Side-chain substitutions in a minibinder against UPF0346 protein LAR_0745

The target was UPF0346 protein LAR_0745 from Limosilactobacillus reuteri subsp. reuteri.

Target sequence: MRMSFYQFLMTQRNPNSADEVQQFANNAFFDTTFPKHSEDFDEISHYLEENADYLPSMTIFDEAWQRYIDAMN

Starting sequence of the 76-residue minibinder: MIKIVKLEYVEKLGKNILYFKAIDEDGNKIIIDVSGGNIAVLLAQDDDEEDLDLYPVELDEEDKEKIRKAYEKYKQ

Computed backbone of the complex, before any changes:
């Protein structure tokens, strides 16, 4: 079984970090509607574009996704 | 805050993430993903509708220490 993006993202939480990906993880913790089982870039991307007011830029998601892919390979 | 009563190592995911399953005092299934010093704890609730609802939760320090020891044992 592969880990979902949300599961990966929760391993990245750090309340004291200035890192934008870790801040994304800190805020996504409270996002109860996040597609938490998804491994699909397009599904998560569309969700975040429509629903994630806490995410300042989709560039941050692109970086987080790259970290997720790197961790899985 | 939840209290775990059973902890099982399941597998390594990718390079540096260890995946554990646990059961809490109320019998709820718990998913634990550990990467280095970071512990992600998710309460898993079954749903017949195709989704398993995941709720991020926190463990007390006693249970976190148990997880850290298990991580060191299985990380190779």
């Amino acid at each position: 079984m592969r880990m979902s993006f949300y599961q990966f993202l929760m391993t990245q939480r750090n309340p004291n970090s200035a890192d934008e990906v870790q801040q994304f993880a800190n805020n996504a913790f409270f996002d109860t509607t996040f597609p938490k089982h998804s491994e699909d870039f397009d599904e998560i991307s569309h969700y975040l574009e429509e629903n994630a007011d806490y995410l300042p830029s989709m560039t941050i998601f692109d970086e987080a996704w790259q970290r997720y892919i790197d961790a899985m390979n | 805050m939840i209290k775990i009563v059973k902890l099982e190592y399941v597998e390594k995911l990718g390079k540096n993430i260890l995946y554990f399953k646990a059961i809490d005092e109320d019998g709820n299934k718990i998913i634990i993903d550990v990467s280095g010093g970071n512990i992600a704890v998710l309460l898993a609730q079954d749903d017949d509708e195709e989704d398993l609802d995941l709720y991020p939760v926190e463990l007390d320090e006693e249970d976190k220490e148990k997880i850290r020891k298990a991580y060191e044992k299985y990380k190779q």

All structures and binding outcomes described here were predicted by computation, and none was measured in an experiment.

Round 1. Lys15Tyr, in a binder loop, was predicted to impair binding relative to the starting design. The lysine had made only glancing contact with target Ala71 and Asn73, near the target's C terminus. With tyrosine, the complex could not be modelled reliably, so the new contacts were unknown. A rigid aromatic ring may have been harder to accommodate there than a flexible chain. The starting sequence remained the working design.

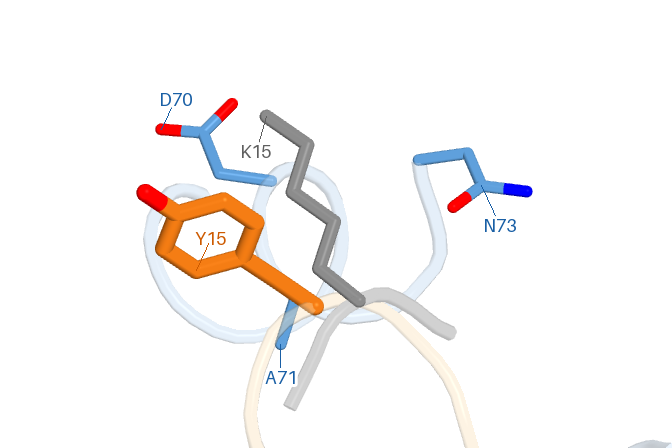
Lys15Tyr is shown with the old side chain in gray, the new one in orange, and target Asp70, Ala71 and Asn73 in blue. The close-ups each come from a single predicted structure, whose polar contacts are dashed; some don't hold up in repeat predictions, and the text doesn't count them.

Round 2. Asp33Asn/Ser35Leu/Ala40Gly, on the binder's third and fourth strands, was predicted to improve binding greatly. Asn33 kept the aspartate's packing against target Met3 and its hydrogen bond to target Gln7, but shed the negative charge. Ser35 had grazed only target Thr11, whereas the longer, nonpolar leucine also brushed Phe8 and Gln12. Ala40 had rested against target Met10 and Thr11, which glycine touched only lightly. Elsewhere, binder Glu11, Ile17 and Asp51 gained contacts, while Leu13 lost its packing and Asn38 and Leu54 lost hydrogen bonds. Removing the alanine methyl may have let the target helix settle better against the strands, but no single substitution could be credited. All three entered the working design.

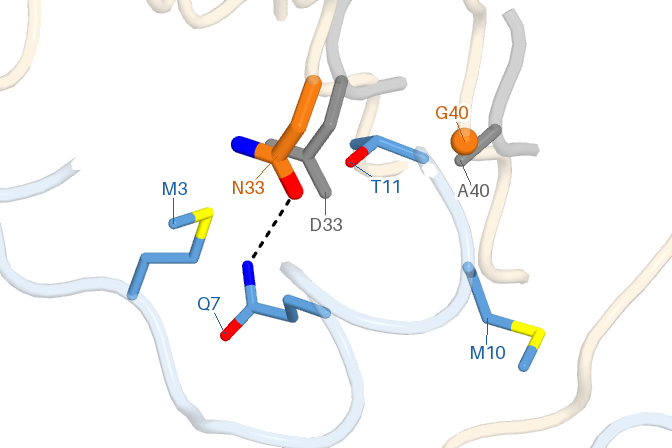
Asp33Asn and Ala40Gly are shown with target Met3, Gln7, Met10 and Thr11.

Round 3. The loop substitution Leu52Tyr gave a slight predicted improvement in binding. Leucine had held target His37 through a backbone hydrogen bond. Tyrosine preserved that bond and also packed against the histidine, as suits two flat rings. Binder Asp51 lost its own packing against His37, an exchange that may explain why the gain was small. Tyr52 was carried forward.

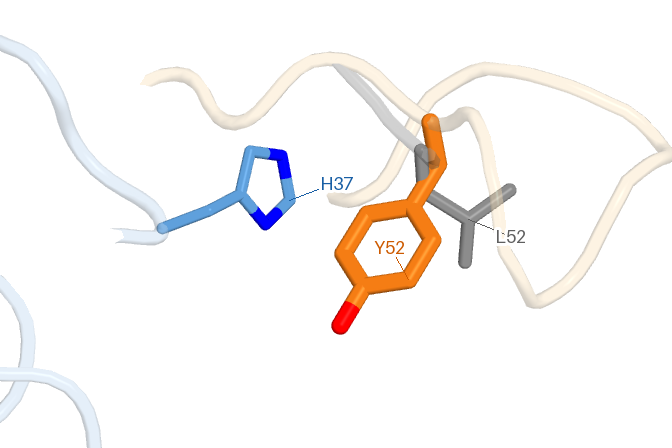
Leu52Tyr is shown beside target His37.

Round 4. Together, Asp26Lys/Ile39Leu/Tyr55Ile were predicted to impair binding. Binder position 26, in a loop, had no lasting contact with the target in either form. On the fourth strand, Leu39 skimmed target Met10 and Thr11 just as isoleucine had, and on the fifth, Ile55 made a faint contact with target Lys36 that tyrosine had lacked. Binder Pro56 lost its packing against target Tyr6, although binder Leu13 and Leu54 gained contacts. These mixed changes did not clearly explain the result, and the working design was kept.

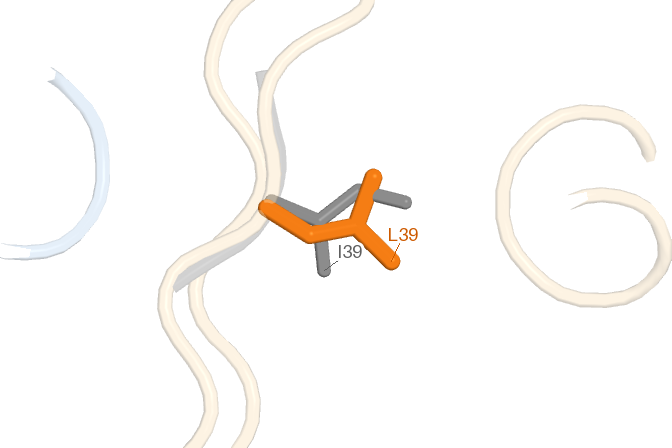
Ile39Leu is shown with no target residue near enough to be drawn.

Round 5. Gly40Tyr, on the fourth strand, was predicted to impair binding severely. Glycine had lain in light contact with Met10 and Thr11 of the target helix, and the tyrosine variant yielded no dependable bound structure. The likely reason was crowding, since a site where a helix passes close to the binder's backbone leaves little room for a ring. Gly40 was retained.

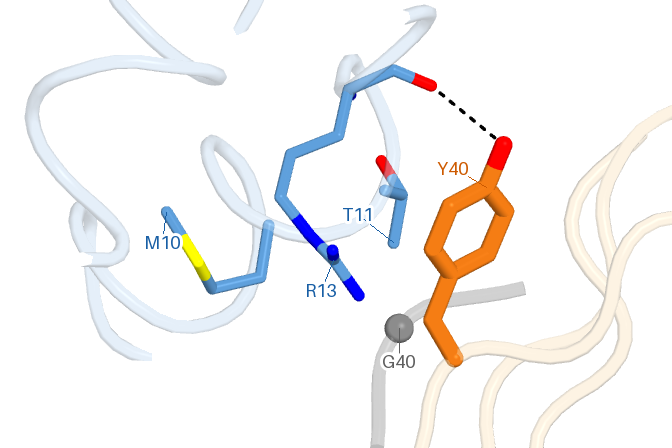
Gly40Tyr is shown with target Met10, Thr11 and Arg13.

Round 6. For Ile17Trp/Leu35Trp/Pro56Leu, the prediction was a large impairment of binding. In the working design, Ile17 on the second strand packed against target Met3 and Ala71, Leu35 brushed target Phe8, Thr11 and Gln12, and Pro56 on the fifth strand sat against target Tyr6 and Phe29. The variant could not be placed on the target with confidence. Each substitution enlarged a side chain already at the interface, so overfilling was plausible, although the responsible site could not be identified. None was adopted.

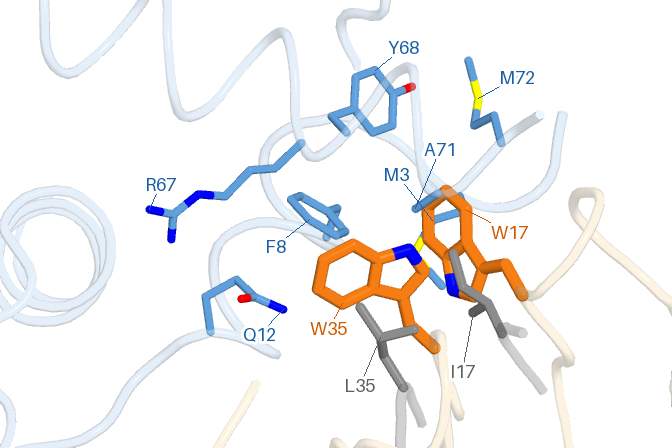
Ile17Trp and Leu35Trp are shown among target residues including Met3, Phe8, Gln12, Tyr68, Ala71 and Met72.

Round 7. Three loop substitutions, Lys15Trp/Val57Leu/Glu58Asp, were predicted to impair binding greatly. By this stage binder Lys15 formed a backbone-to-backbone hydrogen bond with target Ala71 and lay against Asn73. Binder Val57 lightly touched target Arg13 and Phe29, and Glu58 formed a salt bridge with that arginine. The variant's model was too uncertain to assign contacts. Aspartate, one methylene shorter than glutamate, may have reached the arginine poorly, and the ring at position 15 recalled round 1, but these effects could not be separated. The working design stood.

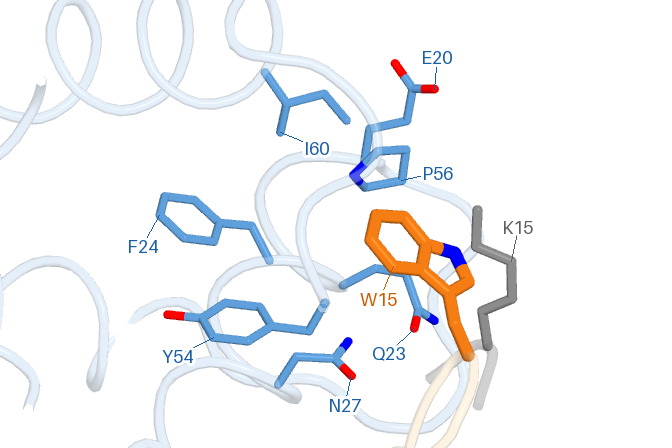
Lys15Trp is shown with the old binder laid onto the new pose, alongside target residues including Glu20, Gln23, Phe24, Asn27 and Tyr54.

Round 8. With Gly40Asp/Tyr52Leu/Leu54Phe, binding was predicted to be severely impaired. No trustworthy complex emerged, leaving only the old contacts as a guide. Aspartate put a charged group where glycine had grazed target Met10 and Thr11, and phenylalanine enlarged a fifth-strand leucine that had fitted against target Lys36 and His37. Restoring Leu52 undid only the slight gain of round 3, so the other two substitutions, singly or jointly, probably accounted for most of the loss. All three were discarded.

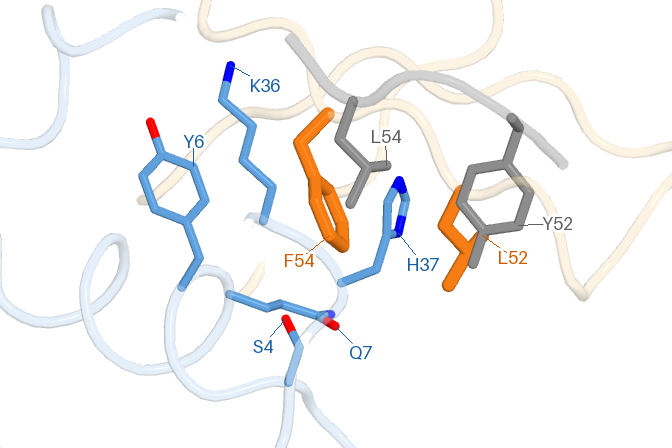
Leu54Phe and Tyr52Leu are shown with target Ser4, Tyr6, Gln7, Lys36 and His37.

Round 9. Leu42Phe, on the fourth strand, was predicted to impair binding by a wide margin. Leucine had nestled against target Tyr6 and Gln7, and phenylalanine kept both while adding Met10. Binder Tyr19 and Glu49 gained contacts with target Arg2, and binder Asn38 with target Thr11, but binder Leu54 lost its packing against target Lys36. The added contacts thus gave no warning of the outcome. The larger ring may have shifted the partners into a poorer overall fit. Leu42 stayed.

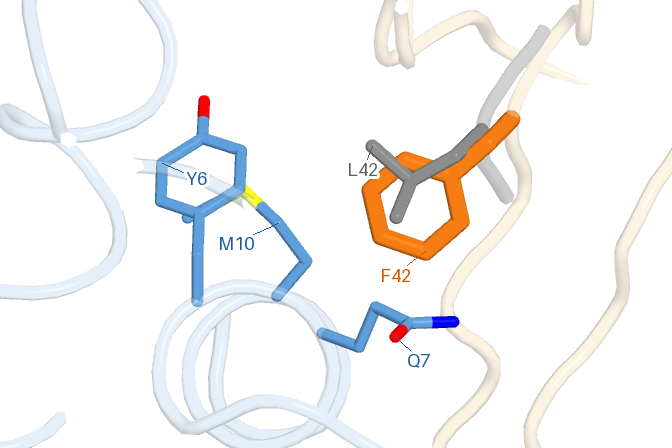
Leu42Phe is shown with target Tyr6, Gln7 and Met10.

Round 10. The fifth-strand substitution Leu54Asn brought a large predicted impairment of binding. Leucine had packed against target Lys36 and His37, which the polar asparagine scarcely reached. Binder Tyr52 also lost both its hydrogen bond and its packing with His37, and binder Pro56 came away from target Tyr6. New contacts from binder Asp51 and Asn38 evidently did not compensate. Leucine's nonpolar surface, well suited to the methylenes of a lysine and the face of a histidine, appeared to anchor this region, and it was retained.

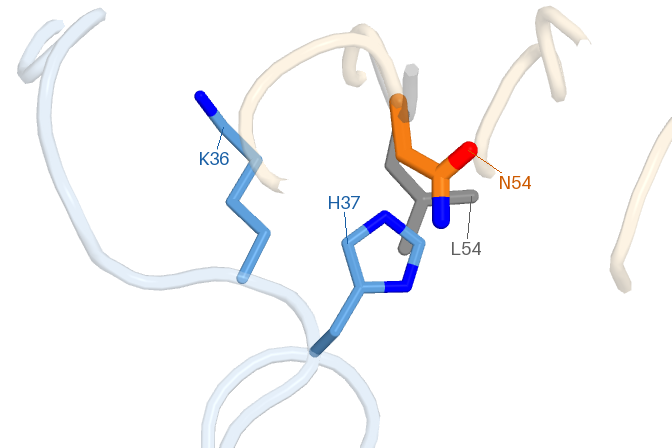
Leu54Asn is shown beside target Lys36 and His37.

Round 11. Leu13Ile, on the first strand, was predicted to leave binding essentially unchanged. Leucine had made marginal contact with target Met3 and Ala71, while isoleucine packed against target Met3 and Met72. The closer contact brought no evident advantage, suggesting that either aliphatic isomer suited this nonpolar patch. The working design kept Leu13.

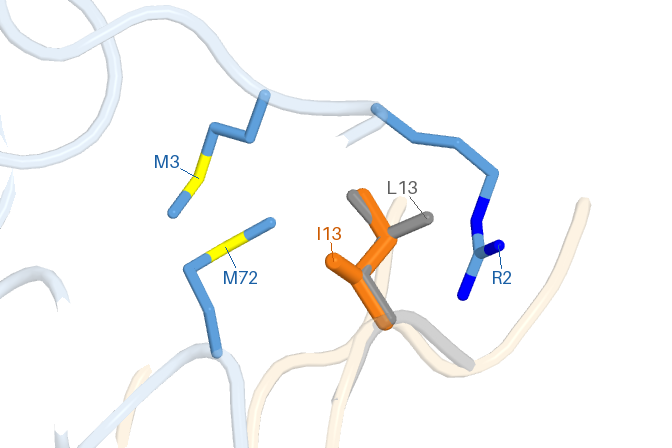
Leu13Ile is shown with target Arg2, Met3 and Met72.

Round 12. For Gly14Ala/Asn38Gly/Ile67Val, the prediction was a large improvement in binding. On the first strand, Gly14 had only skimmed target Ala71 and Met72, whereas alanine, with its added methyl, packed against Met72. On the fourth strand, position 38 stayed in light contact with target Thr11, and binder Leu35 now packed against that threonine, perhaps because removing the asparagine side chain made room. Position 67, in the binder's helix, had no persistent target contact before or after. The contacts pointed toward positions 14 and 38 without isolating either, and all three substitutions joined the working design.

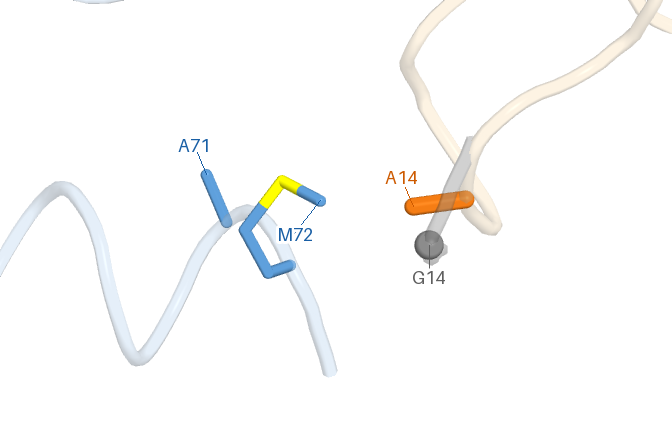
Gly14Ala is shown beside target Ala71 and Met72.

Round 13. Ile39Leu/Gln45Glu/Glu61Ser was predicted to impair binding slightly. Binder position 39 again grazed target Met10 and Thr11 with either side chain. Positions 45, on the fourth strand, and 61, in the binder's helix, made no stable target contact in either form. Binder Glu11 gained a hydrogen bond to the backbone of target Met1, so the contacts did not account for the decline. Ile39Leu was shared with round 4, which made it a suspect, though neither round tested it alone. The set was not kept.

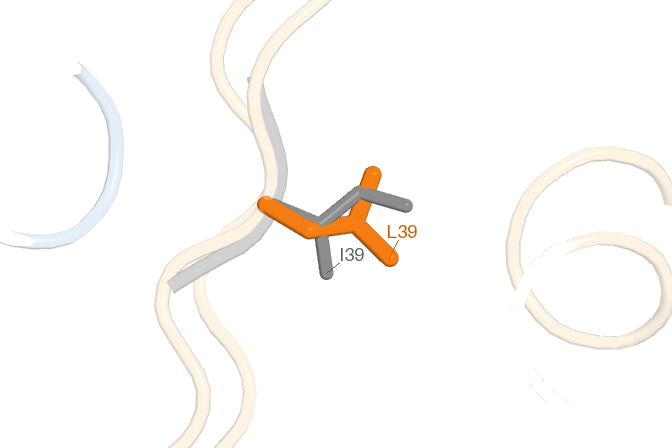
Ile39Leu is shown in close-up, with no target residue within drawing distance.

Round 14. On its own, Ile39Phe was predicted to impair binding. Phenylalanine touched target Met10 and Thr11 as lightly as isoleucine had, and binder Leu54 gained a backbone hydrogen bond to target Lys36. Neither observation explained the loss. The cause may have lain within the binder, where isoleucine's shape could have helped position the fourth strand. The working design was unchanged.

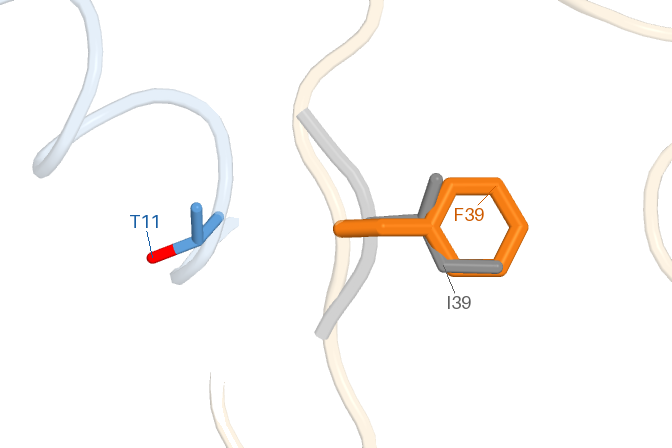
Ile39Phe is shown with target Thr11.

Round 15. At the same position, Ile39Thr was predicted to impair binding severely. Isoleucine's contact with target Met10 and Thr11 had been slight, yet the threonine variant gave no reliable binding arrangement. Threonine keeps the beta branching that favors strands but is smaller and polar, whereas leucine and phenylalanine are hydrophobic without that branching. The series suggested that this site needed both properties, possibly to support the binder's fold. Ile39 was retained.

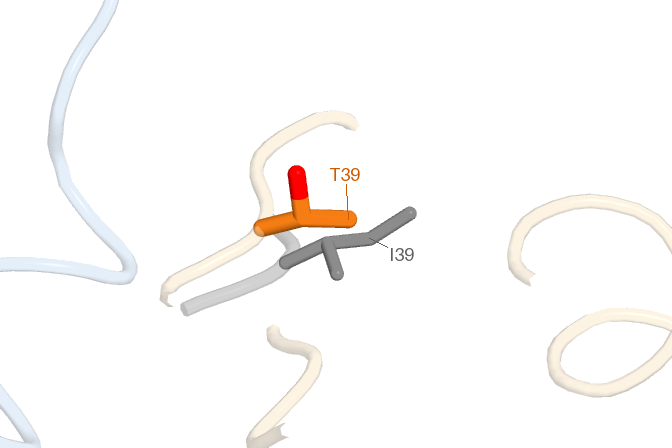
Ile39Thr is shown without target residues, none being close enough to draw.

The best design overall was the one from round 12, which was predicted to bind far better than the starting design. It carried Gly14Ala/Asp33Asn/Ser35Leu/Asn38Gly/Ala40Gly/Leu52Tyr/Ile67Val, and its interface was modelled with confidence.

Final sequence: MIKIVKLEYVEKLAKNILYFKAIDEDGNKIIINVLGGGIGVLLAQDDDEEDYDLYPVELDEEDKEKVRKAYEKYKQ

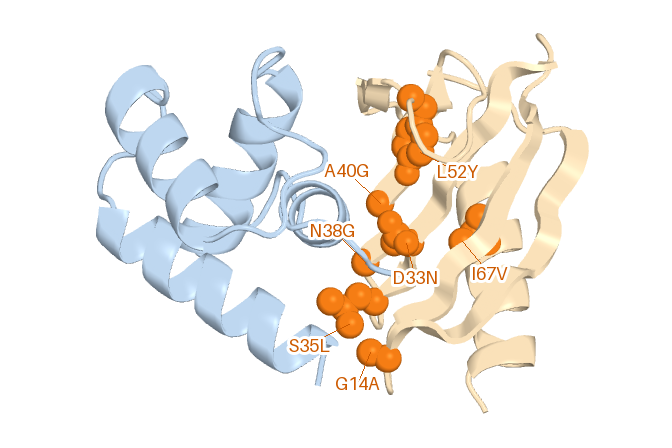
The whole final complex is shown with the target in pale blue, the binder in pale orange, and the side chains that differ from the start as orange spheres.

Against this target, the predictions favored a largely nonpolar face built from small and medium side chains. Along the target's first helix, binder Leu35 met Phe8 and Thr11, and binder Leu42 met Tyr6, Gln7 and Met10, while binder Pro56 spanned target Tyr6, Met10 and Phe29. Glycines at binder positions 38 and 40 accompanied the two large predicted gains, although each arrived with other substitutions. The aliphatic binder residues Leu13, Ala14 and Ile17 covered target Met1, Met3, Ala71 and Met72 at the two ends of the chain.

Polar contacts and a target loop completed the interface. The favored design used a neutral amide, Asn33, to hydrogen-bond with target Gln7, and a long acidic side chain, Glu58, to pair with target Arg13. At the target's Lys36 and His37 loop, the predictions strongly preferred leucine to asparagine at binder position 54 and slightly preferred tyrosine to leucine at 52. Isoleucine was favored at binder position 39 despite its minimal contact with the target.

Single substitutions argued against aromatic rings at binder positions 15, 39, 40 and 42, and against small polar residues at 39 and 54. Extra bulk at 17, 35, 54 and 56, and aspartate at 40 or 58, were disfavored only within combinations. Overall, the predictions favored side chains that matched the available space, and additional contacts alone did not ensure better predicted binding.